A nanobody against a Pseudomonas phage tail protein

The starting design was a nanobody of 116 residues, modelled against a mostly helical stretch of a phage tail protein from Pseudomonas. Every structure described here, like every gain, loss or tie, was computed rather than measured.

Target sequence: MSIFFAASTSGFYSEEIHGGAIPDDAVEITAEEHAALLSGQASGKLIARGADGRPALVDPLPPTDEEMAAVAKMKCDQLLSIATLRIAPLQDAIDLDEATATELASLKAWRQYRVAVNRVPEQQGYPGTIDWPRQPGDPQ

Starting nanobody: EVQLVESGGGQVETGGSLRLSCQASGSDFSDYSMAWFRQRPGKEREFVATIMAIGGSTTYGSSVKGRFTISRDNAKSTVYLQMNSLKPEDTAVYYCYALSLSSNSWGQGTQVTVSS

Predicted starting complex, target first:
């Protein structure tokens, strides 16, 4: 499969997938070059136009507050979902008057955690510096 | 750790549709909440859509709500973005993002170009 890089779009293309939509400035790259570029991108580099129109890896600009907030919100929502799943059966045990002392302690800890996660956006350093609450049961 | 590869980008006319795919490899895909972000020309990277690992709930950016649909197929370790009613302002590099409790990863991006 022939792989192309177009400096005008900073994108990768193949004849089989993109055909006539491949930009006129595209240059063919080897599978080794493509794999190396993807590996660099996975480690946090950006792919940019080099001096010869070929792709090169460069360091990214720092993420914006908006980008960081979106990523942080996604993590908050994930942690809230986990806490909610852990709380539900503990609450059931209380509602049925069958909760053990261990279950009561766990419920309190998970509720404190869920409250703390929900308040992450209120932290002074948000979204650039976040003090993530420690999950119940995590090693100290 | 998970590696992500986007595909399905290309050129389409205003009002058209595209479906983006993001193939994950490595760790257990079902543990990852997945998202799409995009970077429009001259703009900062912005949120497009999220699908959560637990419960599969979805959230959309206001500019794409009603037109875009995120979905996932855990058996194929793939997340999708169905883009309908495309507009020139949807022209961007679209990035796949994966988040678990222990790791996160970005894809390489795929270009979507919507012509007038």
């Amino acid at each position: 499969m022939s792989i192309f890089f177009a400096a005008s779009t900073s994108g990768f293309y193949s004849e089989e997938i993109h055909g006539g939509a491949i930009p006129d400035d595209a240059v063919e790259i080897t599978a080794e070059e493509h794999a190396a570029l993807l590996s660099g991108q996975a480690s946090g580099k950006l792919i940019a136009r080099g001096a010869d129109g070929r792709p090169a890896l460069v360091d990214p600009l720092p993420p914006t507050d908006e980008e960081m907030a979106a990523v942080a919100k996604m993590k908050c929502d994930q942690l809230l979902s986990i806490a909610t799943l852990r709380i539900a059966p503990l609450q059931d045990a209380i509602d049925l008057d069958e909760a053990t002392a261990t279950e009561l302690a766990s419920l309190k800890a998970w509720r404190q955690y869920r409250v703390a996660v929900n308040r992450v956006p209120e932290q002074q350093g948000y979204p650039g510096t976040i003090d993530w609450p420690r999950q119940p049961g995590d090693p100290q | 750790e998970v590696q992500l590869v986007e595909s399905g980008g290309g050129q389409v006319e205003t009002g058209g549709s595209l479906r983006l795919s993001c193939q994950a490899s490595g760790s257990d895909f079902s543990d990852y909440s997945m998202a799409w972000f995009r970077q429009r020309p001259g703009k900062e990277r912005e949120f497009v859509a999220t699908i959560m690992a637990i419960g599969g709930s979805t959230t959309y950016g206001s500019s794409v709500k009603g037109r875009f649909t995120i979905s996932r197929d855990n058996a194929k370790s793939t997340v999708y973005l169905q883009m309908n009613s495309l507009k020139p302002e949807d022209t961007a590099v679209y990035y796949c993002y994966a988040l678990s409790l222990s790791s996160n990863s970005w894809g390489q991006g795929t270009q979507v170009t919507v012509s007038s």

Residues are numbered sequentially along each chain, not by an antibody scheme. The binder used its framework as well as its three CDR loops. From the framework, Glu44 rested against target Thr64, Arg45 paired with target Glu67, and Phe37 covered target Ala70. Binder Ala35, Thr50, Tyr97 and Leu99 gathered around target Met74. Target Gln78 formed hydrogen bonds with the binder's Ser33 and Leu99 backbone, while binder Met52 lay across target Asp77 and Gln78. Farther along, binder Ile54 and Leu101 met target Ile82.

The first mutant carried L101A in CDR3, and our model estimated that it diminished binding. Alanine lacks the branched hydrocarbon with which leucine had reached target Ile82, and the mutant could not be placed reliably on the target. Lost hydrophobic contact was a plausible cause, and the starting design was kept.

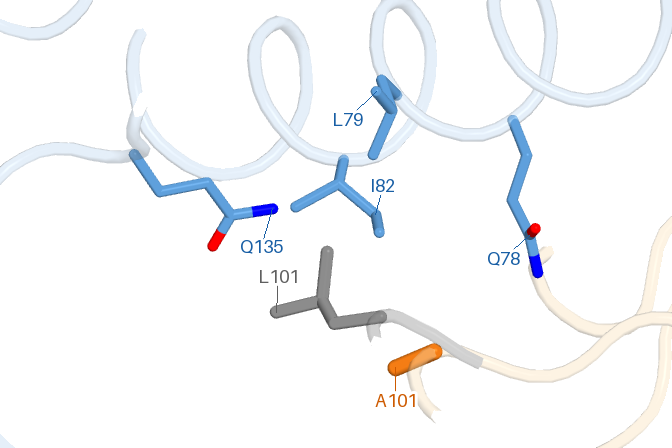
L101A is shown with the old side chain in gray, the new one in orange, and target Gln78, Leu79, Ile82 and Gln135 in blue. These views use one predicted model apiece and draw its polar contacts as dashes; the discussion ignores those that don't recur across predictions.

For S100D, also in CDR3, the predicted interface was worse than that of the starting design. Serine had only grazed target Gln78, and the mutant had no dependable binding position. The contacts did not explain the loss, and serine stayed.

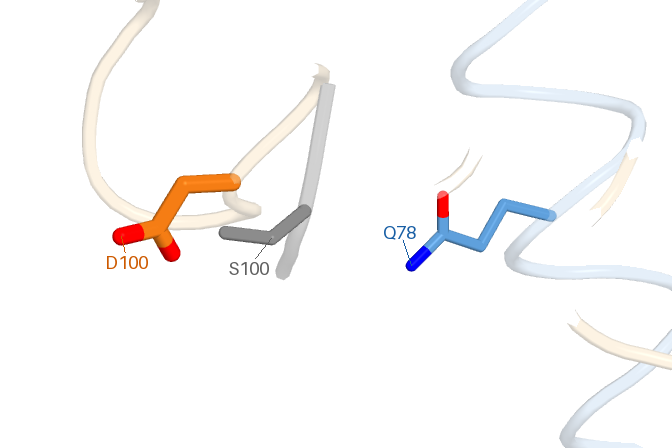
S100D is shown with target Gln78.

Carrying T50M/I54G in CDR2, the binder was predicted to interact more weakly than the starting design. Thr50 had touched target Met74, and Ile54 had covered target Ser81, Ile82 and Leu85; the new contacts could not be assigned with confidence. Glycine removes a side chain and loosens the backbone, but neither substitution could be blamed alone. Both were dropped.

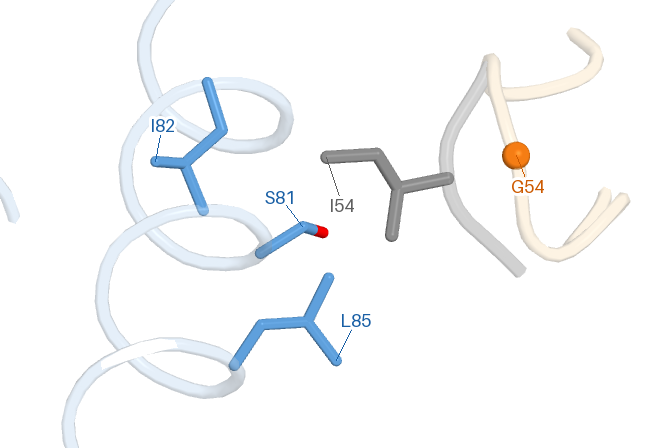
I54G is shown with target Ser81, Ile82 and Leu85, with the mutant laid onto the earlier design's pose.

Our model estimated that Y97F, in CDR3, boosted binding. Phenylalanine lay against target Val71 and Met74 just as tyrosine had. Since only a hydroxyl was removed, this nonpolar patch probably suited a ring with no polar group to satisfy. The mutant became the best design so far.

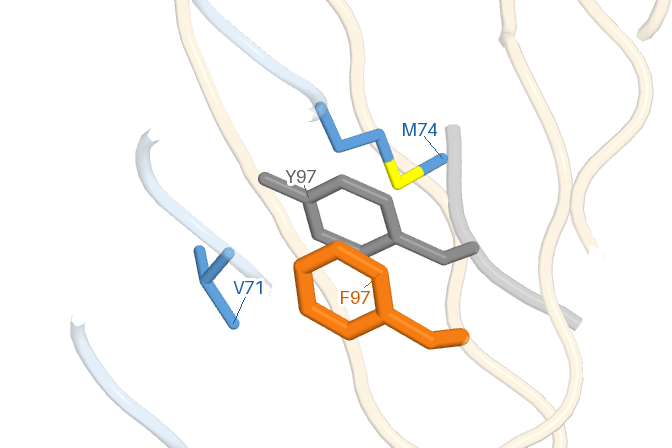
Y97F is shown with target Val71 and Met74.

With F97N, the predicted interface was far worse than that of the best design so far. A small polar amide replaced the ring that had covered target Val71 and Met74, and no trustworthy arrangement of the complex emerged. This again suggested a need for nonpolar surface here, and Phe97 was retained.

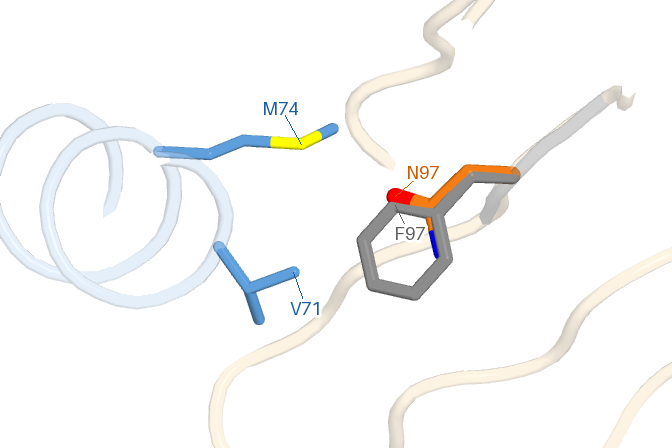
F97N is shown with target Val71 and Met74, with the mutant superimposed on the earlier design's pose.

Carrying S100A, the binder was expected to hold the target more weakly than the best design so far. Both serine and alanine merely brushed target Gln78, so direct contact offered no explanation. The substitution was discarded.

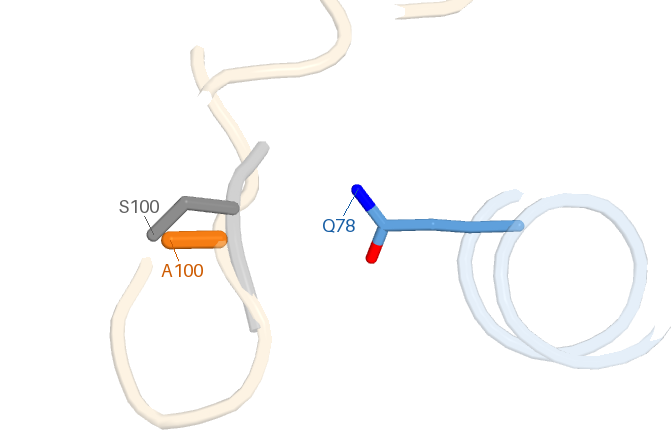
S100A is shown with target Gln78.

Our model estimated that T50R strengthened binding. Threonine by now made only marginal contact with target Met74. The longer arginine lay along target Met74 and Asp77 and formed a salt bridge with the latter, while binder Met52 also gained contact with Met74. These additions apparently outweighed the nearby positive charge of target Lys73. T50R joined Y97F in the best design so far.

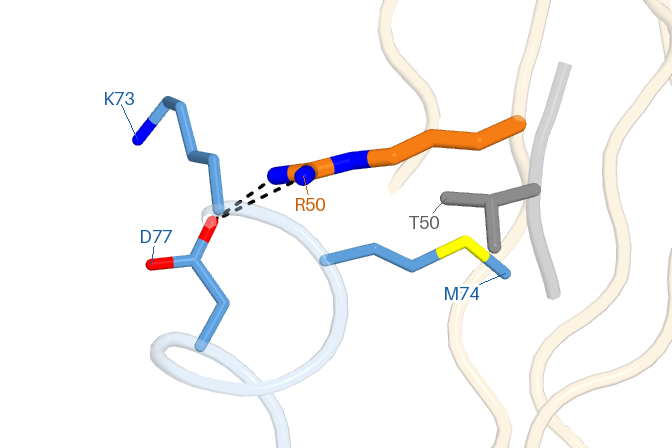
T50R is shown with target Lys73, Met74 and Asp77.

For S100Y/S102D in CDR3, the predicted interface was better than that of the best design so far. Ser102 had lacked a steady partner, whereas Asp102 formed a salt bridge with target Lys75. Tyr100, like serine, scarcely reached target Gln78. The hydrogen bonds to Gln78 from binder Ser33 and the Leu99 backbone, which had lapsed since the start, returned. Binder Leu101 added another through its backbone while giving up contact with target Ile82. The loop may have settled into a better position, though this mutant could not divide the credit between the substitutions. Both were carried forward.

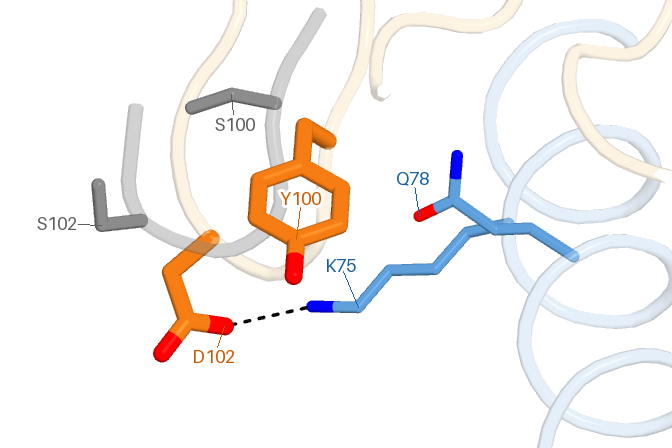
S100Y/S102D is shown with target Lys75 and Gln78.

Carrying D31L in CDR1, the binder roughly matched the best design so far in predicted binding. Aspartate and leucine each made only glancing contact with target Gln78, which may be why trading a charge for a hydrocarbon mattered so little. Asp31 was kept.

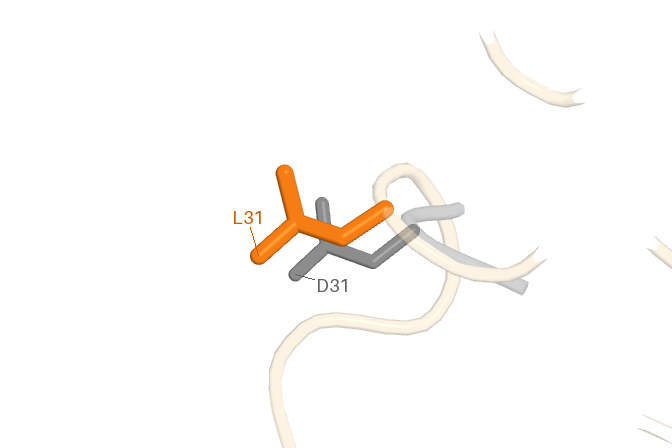
D31L is shown, with no target residue near enough to be drawn.

Our model estimated that S33H, also in CDR1, greatly diminished binding. Serine had made a hydrogen bond to target Gln78, and with histidine the binder could not be confidently positioned. Histidine can also form hydrogen bonds, but its ring was probably too bulky for a place occupied by a small hydroxyl. Ser33 stayed.

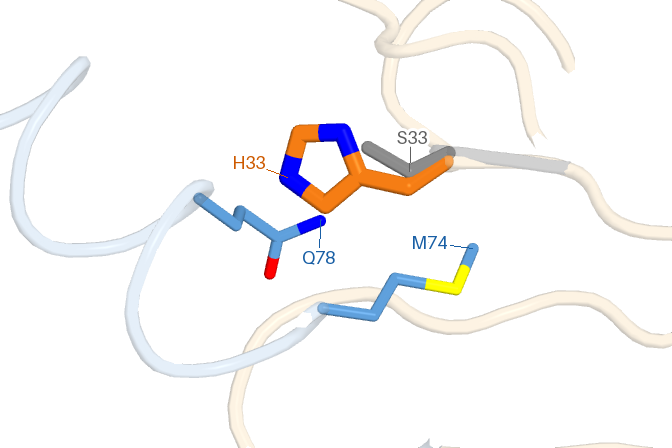
S33H is shown with target Met74 and Gln78, with the mutant laid onto the earlier design's pose.

With R50Y/Y100N, the predicted interface was worse than that of the best design so far. Tyr50 formed hydrogen bonds with target Lys73 and Asp77 and leaned on target Met74, but arginine's salt bridge was gone. Asn100, like tyrosine, only skimmed target Gln78. That glutamine lost its hydrogen bonds with binder Ser33 and Leu99 and its packing with Met52, although it gained a bond to the binder's Asp31 backbone. Binder Leu101 also regained target Ile82. The new contacts seemingly did not repay the losses, and the pair was set aside with neither substitution singled out.

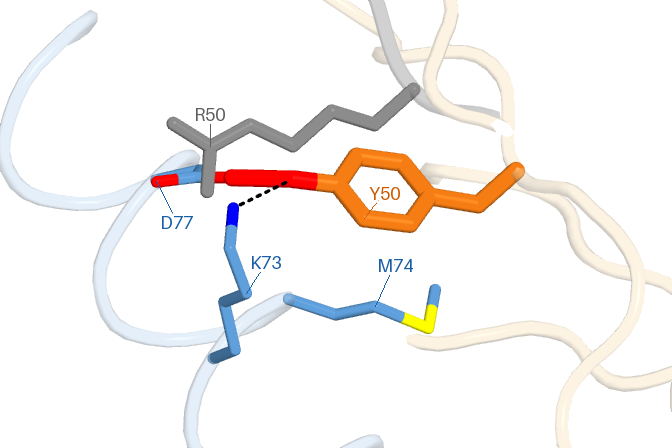
R50Y is shown with target Lys73, Met74 and Asp77.

Carrying Y100A, the binder formed a weaker modelled interaction than the best design so far. Neither side chain did more than graze target Gln78. Yet the backbones of binder Leu99 and Leu101 lost their hydrogen bonds to it, and Asp102 lost its salt bridge with target Lys75. Tyrosine thus appeared to help indirectly, perhaps by holding CDR3 in shape, and it was retained.

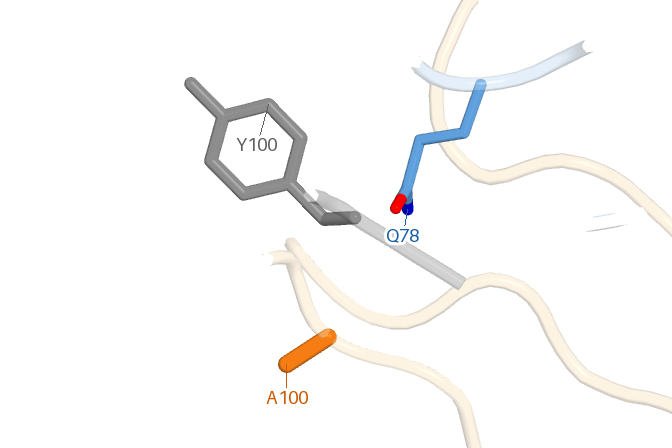
Y100A is shown with target Gln78.

Our model estimated that R50K reduced binding. Lysine preserved the salt bridge with target Asp77 and remained near target Lys73, but it did not pack against Asp77 as arginine had. Positive charge alone seemed insufficient, and arginine's broad, flat guanidinium group may have supplied the better fit. Arg50 was kept.

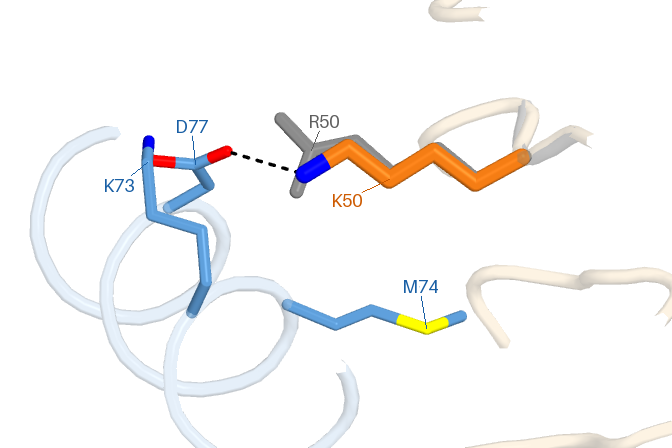
R50K is shown with target Lys73, Met74 and Asp77, with the old binder laid onto the new pose.

For I54N, the predicted interface was far worse than that of the best design so far. Isoleucine had spanned target Ser81, Ile82 and Leu85, whereas asparagine found no lasting contact. Binder Arg50 also stopped packing against target Asp77. Isoleucine and asparagine are similar in size, so the likely problem was a polar amide facing a largely hydrophobic patch. Ile54 stayed.

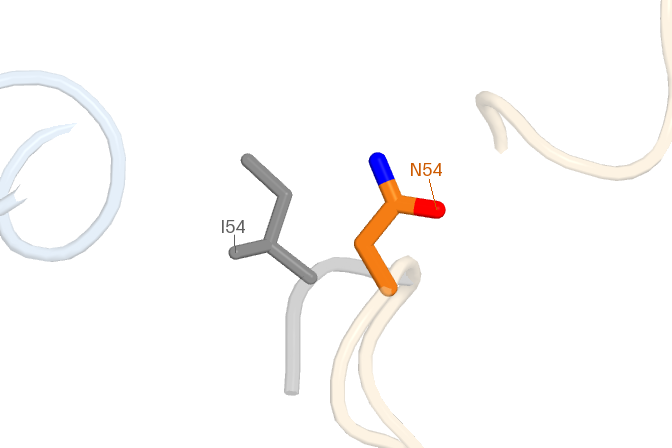
I54N is shown with the old binder laid onto the new pose and no target residue close enough to draw.

Carrying Y100D, the binder was predicted to interact more weakly than the best design so far. Aspartate lost even tyrosine's faint contact with target Gln78. Binder Leu99 now packed against that glutamine, but the backbone hydrogen bonds from Leu99 and Leu101 disappeared, as did the bridge from Asp102 to target Lys75. These losses echoed Y100A and supported a structural role for Tyr100, which was kept.

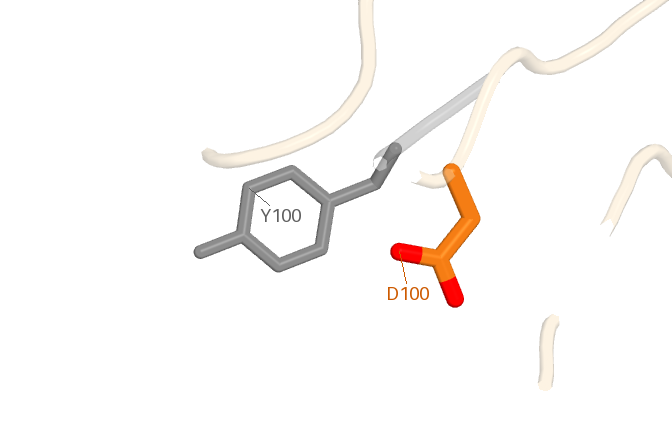
Y100D is shown with the old binder superimposed on the new pose and no target residue within drawing range.

Our model estimated that I54Y/Y100F diminished binding. Tyr54 only brushed target Ile82, where isoleucine had covered Ser81, Ile82 and Leu85. Phe100 remained, like tyrosine, at the fringe of target Gln78. A poor fit of the ring at position 54 was the more visible explanation, but a cost from removing the hydroxyl at position 100 could not be excluded. Neither substitution was adopted.

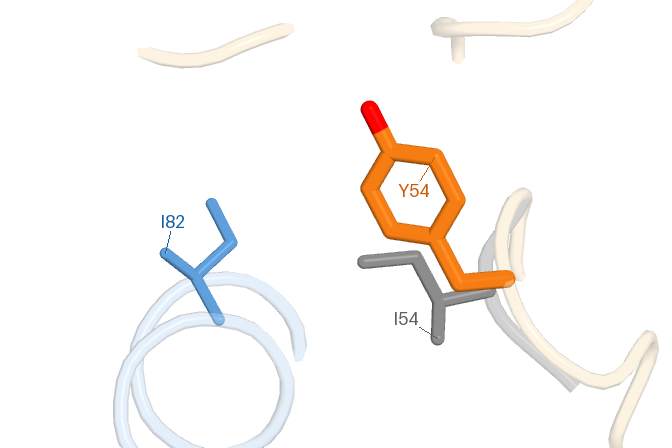
I54Y is shown with target Ile82, with the old binder laid onto the new pose.

The best design overall carried T50R/Y97F/S100Y/S102D. Its predicted binding was far better than that of the starting design, and its interface was modelled with moderate confidence.

Final nanobody: EVQLVESGGGQVETGGSLRLSCQASGSDFSDYSMAWFRQRPGKEREFVARIMAIGGSTTYGSSVKGRFTISRDNAKSTVYLQMNSLKPEDTAVYYCFALYLDSNSWGQGTQVTVSS

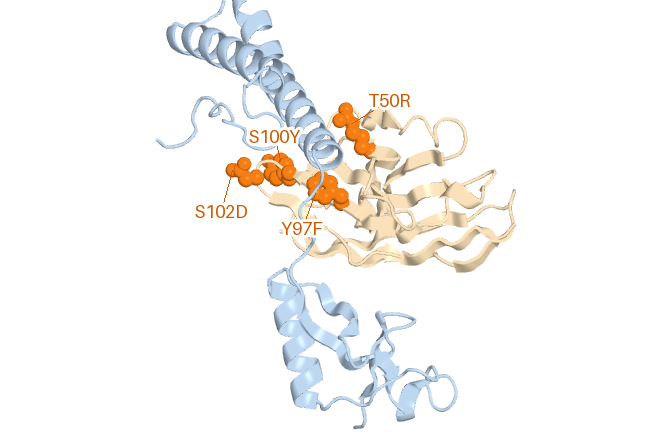
The whole final complex is shown with the target in pale blue, the binder in pale orange, and the side chains that differ from the start as orange spheres.

Taken together, the predictions favored a binder that covered the target helix's nonpolar patches and paired with the charges beside them. For packing, they favored phenylalanine at binder position 97, against target Val71 and Met74, and isoleucine at 54, against target Ser81, Ile82 and Leu85. For charge pairing, they preferred arginine to lysine or threonine at 50, facing target Asp77. The favored design also paired Arg45 with target Glu67 and Asp102 with target Lys75, although neither was tested alone. Around target Gln78, the predictions favored a small hydrogen-bonding serine at binder position 33 and a tyrosine at 100, which seemed to support the backbone bonds of its neighbors.

The changes most strongly disfavored were asparagine at 54 or 97 and bulky histidine at 33. Alanine or aspartate at 100 also lowered predicted binding, as did trimming Leu101 in the starting design, while leucine at the peripheral position 31 made little difference.